# Reading side-chain replacements in a nanobody against pyrimidine/purine nucleoside phosphorylase

The target is pyrimidine/purine nucleoside phosphorylase: MKEFKNVTIVKKANVYFDGKVTSRTVIFENGERKTLGIMLPGNYEFSTGDKEAMEILAGSLEVRLPGEDRFVTYKEGETFFVPANSKFSLKVNEASDYCCSYIKE

The starting nanobody, numbered sequentially rather than by an antibody scheme: QVQLVESGGGLVQPGGSLRLSCAASGFTISDYVMIWVRQAPGKGPEWIAYILEDVVRIRDDSTKGRFTISRDNAKNTLYLQMTSLKPEDTALYYCAREDELYGWNGYRGPGTQVTVSS

Computed backbone of the complex, before any changes:
Amino acid sequence: MKEFKNVTIVKKANVYFDGKVTSRTVIFENGERKTLGIMLPGNYEFSTGDKEAMEILAGSLEVRLPGEDRFVTYKEGETFFVPANSKFSLKVNEASDYCCSYIKE
Amino acid sequence: QVQLVESGGGLVQPGGSLRLSCAASGFTISDYVMIWVRQAPGKGPEWIAYILEDVVRIRDDSTKGRFTISRDNAKNTLYLQMTSLKPEDTALYYCAREDELYGWNGYRGPGTQVTVSS
């Protein structure tokens, strides 16, 4: 899917780490939300409330998921899932474009 | 400085009702996903309801239409109306500003205890 139609965009951006990670919230008519964002090169640790699906739209990064002991590379066109109520680590090697979906279980 | 403070919890009999409030300062609640989360002893956190803009989502499987979320933008306050309370609703209830990096724990209040008991 290359585009979202008939969505609400929250104008105020989410900004982290002095601008190294930024995103905007997209709200669909059915009430689901996603964030569209950019991560610049760096090492990050994120926590989840909801389960997340992370779709890589451009760039490349390495991910260590909860319970895993090594980093795995994900590139454009790939998606990884992060369990709810957990933490995961990222090594971002180049500016990476992503879509995060928040999955209510 | 972001601050969230819950109130309205307490001891209530089964079948009773409570209205929880979450007063927010340091940010405008209508700009963010605001969520009620509960955590019973020995269990992980469970989302209950969230609101963003005019969109509301309530967890159906555990609340069965007994809970309603709302907000008052003029008072910068989030509410959770609970009715027909059951012993299994006993938990610490907290409000959070949902955060992409920190989930439910980055910007949350200390919580208010709800105890449903005969």

None of these binders has been made or tested, so all structures and binding effects are predictions.

## 1. D99L

What happens when D99L puts leucine in place of an aspartate in the binder's CDR3 loop?

Prediction: The modelled interaction gets weaker, so the starting design remains the reference, the best design so far and the basis of the next mutant. Asp99 rests against target Tyr16 and hydrogen bonds to it. Leucine's side chain cannot make that bond, which may matter, but the mutant has no reliable placement on the target from which to check.

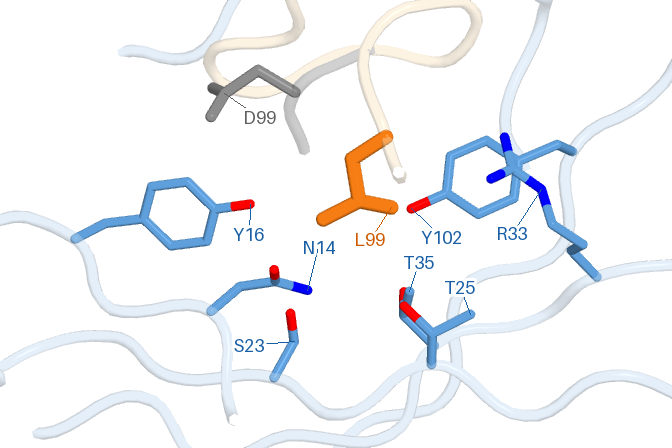
D99L, with the old side chain gray, the new one orange and target residues, including Tyr16 and Arg33, blue. In every panel, a dashed line is a polar contact in that particular model; the text goes by what most predictions agree on, which may be fewer bonds.

## 2. Y102H

How does the smaller, more polar ring of Y102H fare in CDR3?

Prediction: The mutant is inferior by the score and is set aside. Binder Tyr102 only grazes target Phe17 and Ser47, and the histidine version's position is uncertain. These faint contacts do not explain the loss.

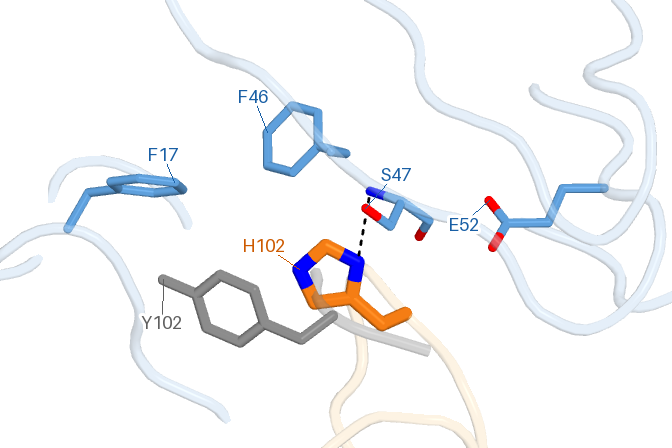
Y102H beside target Phe17, Phe46 and Ser47.

## 3. E98N

What does E98N do by swapping a CDR3 glutamate for a shorter, neutral amide?

Prediction: Predicted affinity decreases, and Glu98 stays. It lies against target Arg33 and forms a salt bridge with it, while sitting near the like charge of target Asp50. The mutant's contacts are unresolved, but removing the charge plausibly costs more in attraction than it saves in repulsion.

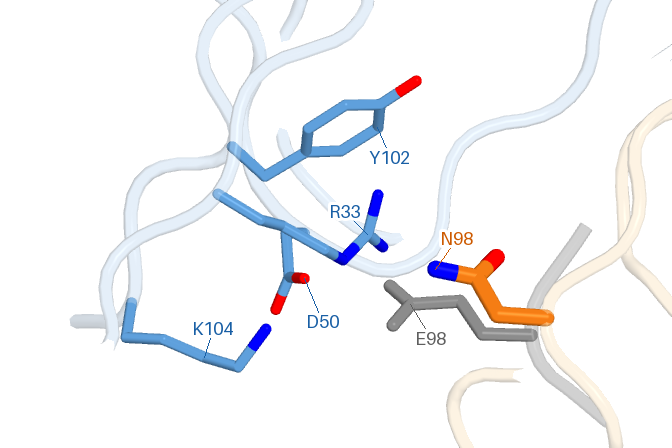
E98N overlaid on the reference pose, near target Arg33 and Asp50.

## 4. R59Y/Y102P

What follows from R59Y/Y102P, which puts tyrosine in CDR2 and proline in CDR3?

Prediction: The pair is predicted to impair binding, and neither replacement is kept. Binder Arg59 hydrogen bonds to the backbone of target Glu105, while binder Tyr102 makes only marginal contact. Tyrosine may miss that bond, and proline may distort the loop. With two changes and no dependable complex, the cause stays open.

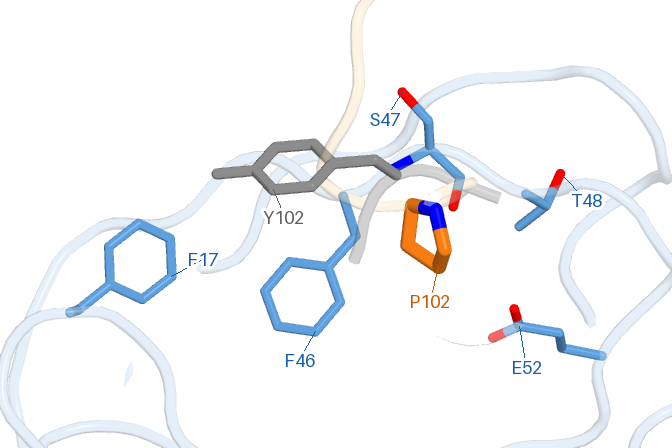
Y102P overlaid on the reference pose, near target Phe17, Phe46 and Ser47.

## 5. Y50E/W104S

How does the binder respond when Y50E/W104S trades aromatic residues in CDR2 and CDR3 for an acid and a small alcohol?

Prediction: It is less likely to bind, by the model, and the reference stands. Binder Tyr50 hydrogen bonds to the backbone of target Gly31 and leans on target Lys104. Binder Trp104 covers target Gly49 and Asp50. The mutant cannot be placed with confidence, but losing either broad ring could leave too little surface in contact.

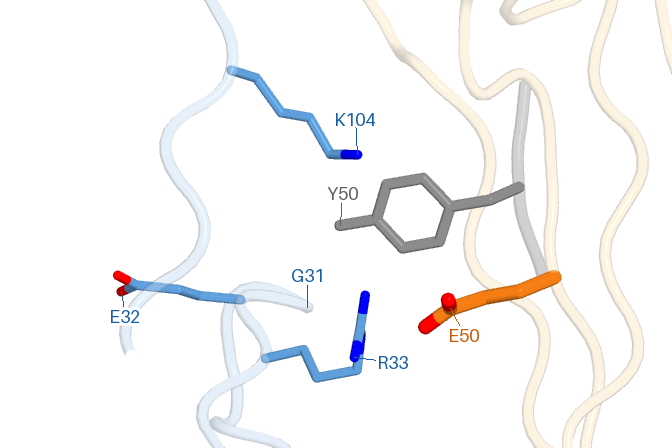
Y50E among target Gly31, Glu32, Arg33 and Lys104.

## 6. D99Y

Does D99Y, which brings a hydroxyl-bearing ring into CDR3, alter the outlook?

Prediction: Predicted affinity decreases, so Asp99 is retained. Tyrosine can form hydrogen bonds, but its hydroxyl sits much farther from the backbone and may be unable to reproduce aspartate's bond to target Tyr16. Its own contacts are uncertain.

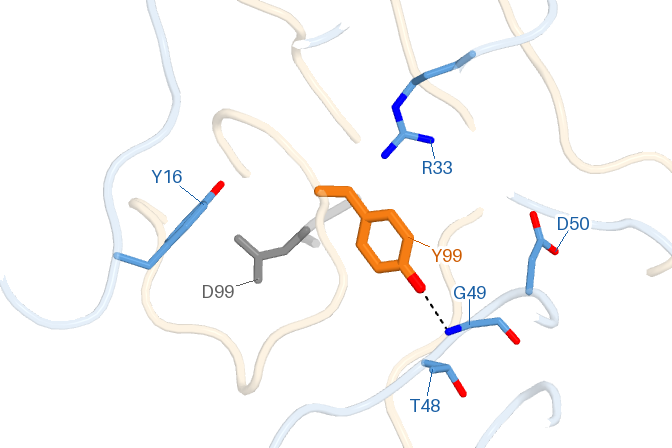
D99Y with target Tyr16, Arg33 and Asp50.

## 7. E100L/Y102G

What comes of E100L/Y102G, which makes one CDR3 side chain hydrophobic and removes another?

Prediction: The modelled interaction gets weaker, and both replacements are dropped. Binder Glu100 hydrogen bonds to target Ser23, Thr35 and Tyr98, and through its backbone to target Tyr16. Leucine's side chain offers these hydroxyls no partner, while glycine may loosen the loop. Either could contribute, and the mutant yields no trustworthy arrangement to inspect.

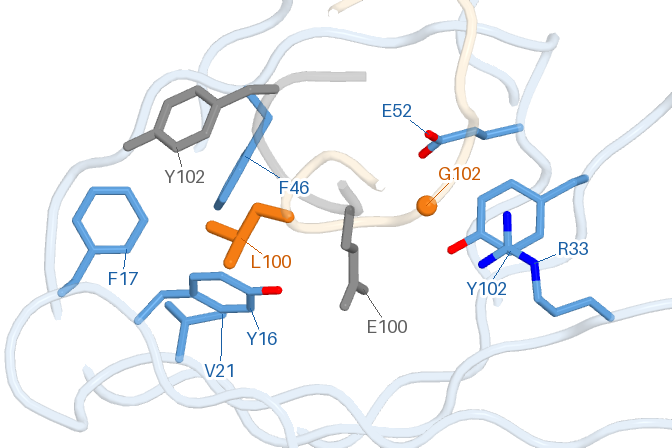
E100L/Y102G with target Tyr16, Phe17 and Phe46.

## 8. D99F

What about D99F, a purely hydrophobic ring in CDR3?

Prediction: By the score, this mutant is inferior, leaving the reference unchanged. Phenylalanine has no polar group to replace Asp99's bond to target Tyr16, and its placement is unclear. Leucine, tyrosine and phenylalanine together suggest that bulky, uncharged residues suit this position poorly.

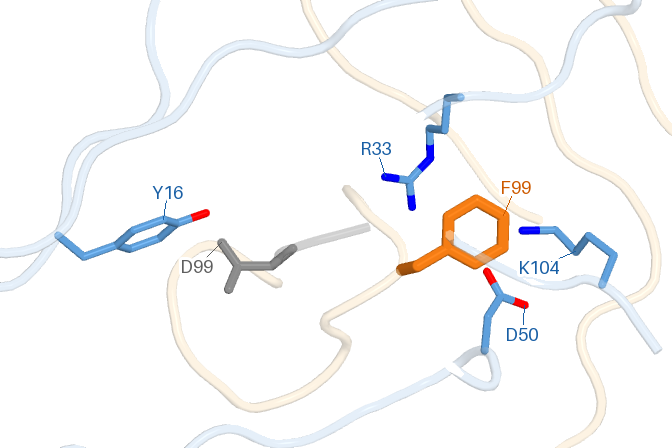
D99F overlaid on the reference pose, near target Tyr16, Arg33 and Asp50.

## 9. E98D

What changes when E98D shortens a CDR3 acid by one carbon?

Prediction: Predicted affinity increases greatly, and this mutant becomes the reference. Asp98 keeps the salt bridge to target Arg33 without glutamate's close packing, and it remains near target Asp50. Elsewhere, binder Asp99 loses its hydrogen bond to target Tyr16.

These contacts alone do not explain so large a gain. Perhaps the shorter acid gives up less flexibility to form the bridge. Since the similarly sized asparagine scores poorly, charge seems to matter along with length.

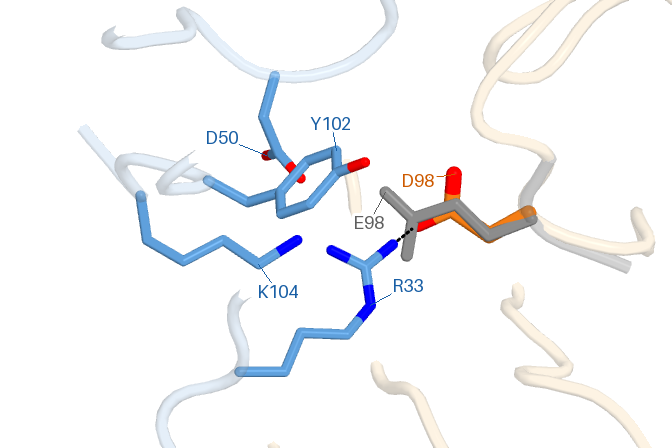
E98D beside target Arg33 and Asp50.

## 10. D98T/G103N

How does CDR3 respond to two neutral polar residues in D98T/G103N?

Prediction: The mutant is far less likely to bind, by the model, and is not carried forward. Threonine cannot reproduce Asp98's salt bridge to target Arg33. Binder Gly103 shares a backbone hydrogen bond with target Ser47, possibly in a geometry that asparagine disfavors. No clear binding mode emerges, and the two effects cannot be separated.

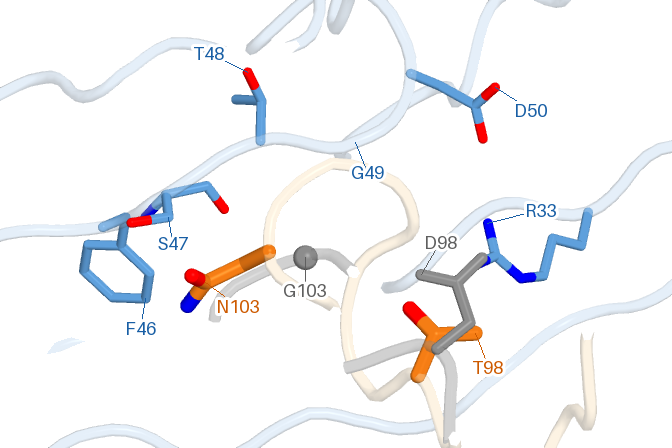
D98T/G103N overlaid on the reference pose, near target Arg33, Ser47 and Asp50.

## 11. V33L/D98N

What is the effect of V33L/D98N, which enlarges a CDR1 side chain and turns a CDR3 acid into its amide?

Prediction: The modelled interaction gets much weaker, so the reference holds. Binder Val33 and Asp98 both meet target Arg33, one by packing and the other by charge. The mutant's geometry is unreliable. Leucine might crowd the site, while losing the salt bridge would fit the results of the other neutral replacements at position 98.

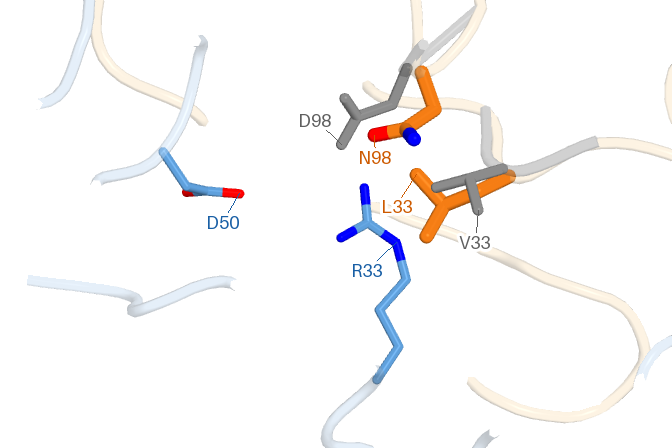
V33L/D98N overlaid on the reference pose, near target Arg33 and Asp50.

## 12. R57K/Y102F

Does R57K/Y102F make a difference, given that it keeps a positive charge in CDR2 and a ring in CDR3?

Prediction: It is predicted to impair binding severely and is discarded. Binder Arg57 rests on target Gly31, and binder Tyr102 just brushes target Ser47. The model finds no convincing fit for the mutant, and these modest contacts do not account for the drop. Chemical similarity does not guarantee a similar prediction.

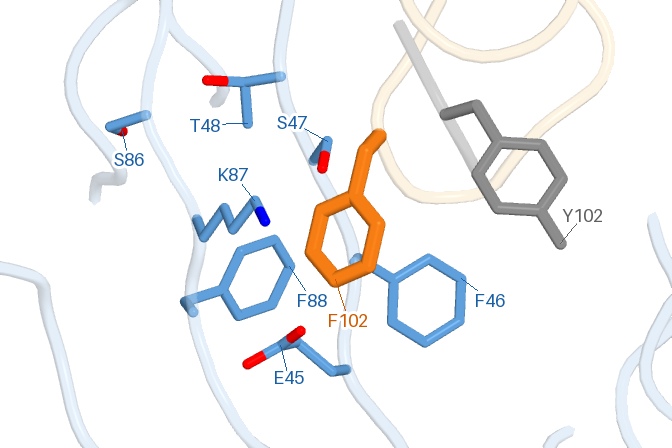
Y102F overlaid on the reference pose, near target Phe46, Ser47 and Thr48.

## 13. D99F

How does D99F behave now that its CDR3 neighbor is Asp98?

Prediction: The mutant is far inferior by the score, and Asp99 stays. In this reference the aspartate hardly reaches target Tyr16, so losing that hydrogen bond cannot be the whole explanation. Phenylalanine's contacts are again undetermined. A small acid here may help maintain the loop's shape or charge.

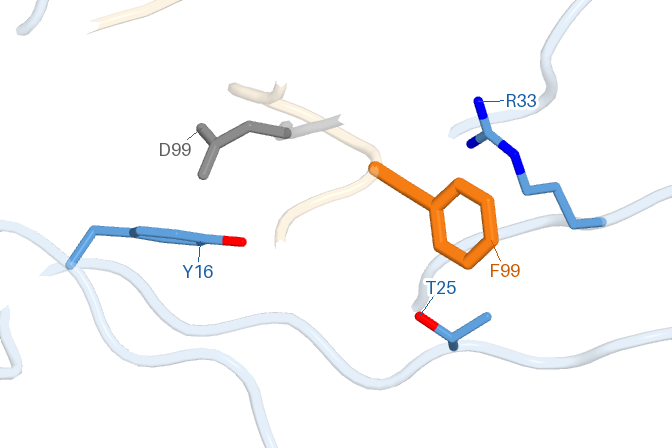
D99F with target Tyr16, Thr25 and Arg33.

## 14. L52I/L101I

What happens when L52I/L101I moves the branch point of two hydrophobic side chains, in CDR2 and CDR3?

Prediction: The modelled interaction gets stronger, and both replacements join E98D in the reference. Ile52 keeps leucine's contact with target Ile27 but exchanges target Val10 for Arg33. Ile101 still nestles against target Tyr16, Phe17 and Phe46 and keeps its backbone bond to target Ser47. Binder Glu100 loses its backbone bond to target Tyr16.

Branching nearer the backbone may steady the loops or refine their fit, but neither replacement can be credited alone.

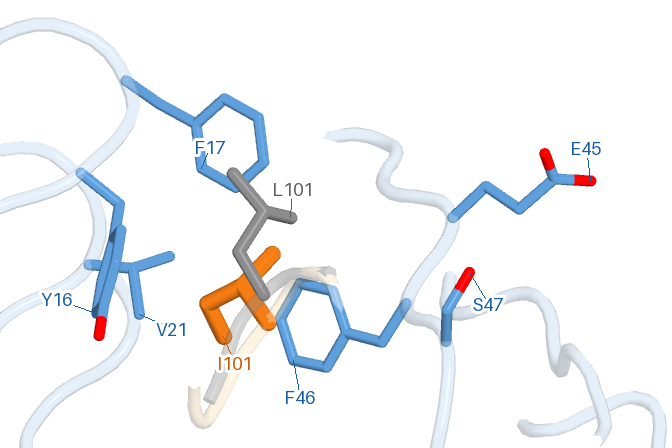
L101I with target Tyr16, Phe17, Phe46 and Ser47.

## 15. R57Y/I101Y

How do the two tyrosines of R57Y/I101Y fare in CDR2 and CDR3?

Prediction: Predicted affinity decreases sharply, and neither is kept. Tyr57 touches target Gly31 as arginine does. Tyr101 retains isoleucine's partners and adds both packing against target Glu45 and a hydrogen bond to its backbone. The contacts therefore do not explain the decline. Accommodating either ring may carry a cost that the added interactions fail to repay.

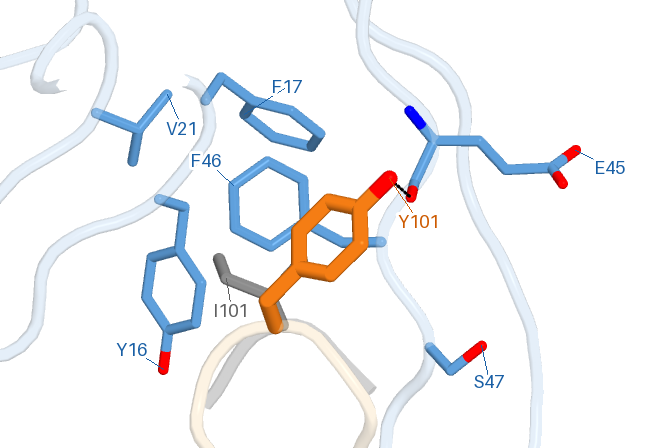
I101Y with target Tyr16, Phe17, Glu45 and Phe46.

## 16. E53W

What does E53W do by replacing a CDR2 acid with a large aromatic residue?

Prediction: It is predicted to improve binding and enters the reference. Glu53 only skims target Val10 and Ile27, whereas Trp53 lies against both. A broad ring probably suits this hydrophobic patch better than a carboxylate does.

Other contacts shift too. Binder Ile52 and Val55 gain contact with target Gly31, and binder Glu100 with target Tyr102. Binder Val55 leaves target Ile27, and binder Asp31 loses a salt bridge to target Lys12.

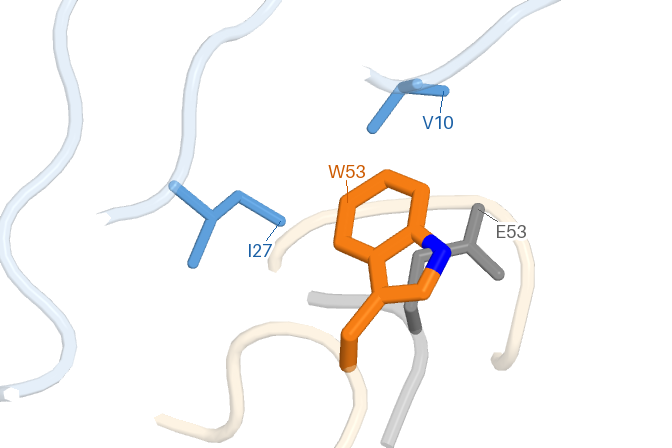
E53W beside target Val10 and Ile27.

## What the target asks of a binder

The best design overall carries L52I/E53W/E98D/L101I. It is far superior to the start by the score, and its interface is modelled with confidence.

Its sequence is: QVQLVESGGGLVQPGGSLRLSCAASGFTISDYVMIWVRQAPGKGPEWIAYIIWDVVRIRDDSTKGRFTISRDNAKNTLYLQMTSLKPEDTALYYCARDDEIYGWNGYRGPGTQVTVSS

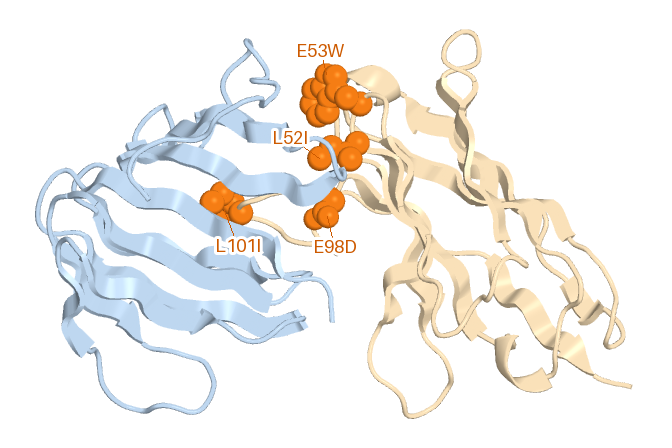
The final complex, with the target pale blue, the binder pale orange and the side chains that differ from the start as orange spheres.

In CDR3, the predictions favor a run of acids followed by a compact hydrophobic residue. Asp98 pairs with target Arg33, and its advantage over glutamate is the one large gain traced to a single replacement. Asp99 bonds to target Tyr16 in the final model, while Glu100 serves the hydroxyls of target Ser23, Thr35 and Tyr98. Ile101 meets the aromatic patch of target Tyr16, Phe17 and Phe46.

In CDR2, they favor hydrophobic cover for target Val10 and Ile27, supplied by Trp53 with Ile52 alongside. The isoleucines at 52 and 101 are supported only as a pair. Binder Tyr50, Arg57 and Arg59 hydrogen bond to the target's backbone and, like Gly103 and Trp104 in CDR3, appear worth keeping, although that evidence comes from double mutants.

The predictions argue against neutralizing binder position 98, putting bulky uncharged residues at 99, or introducing tyrosines at 57 and 101 together. They also advise caution with binder Tyr102, since every mutant that changes it scores worse despite its light contacts.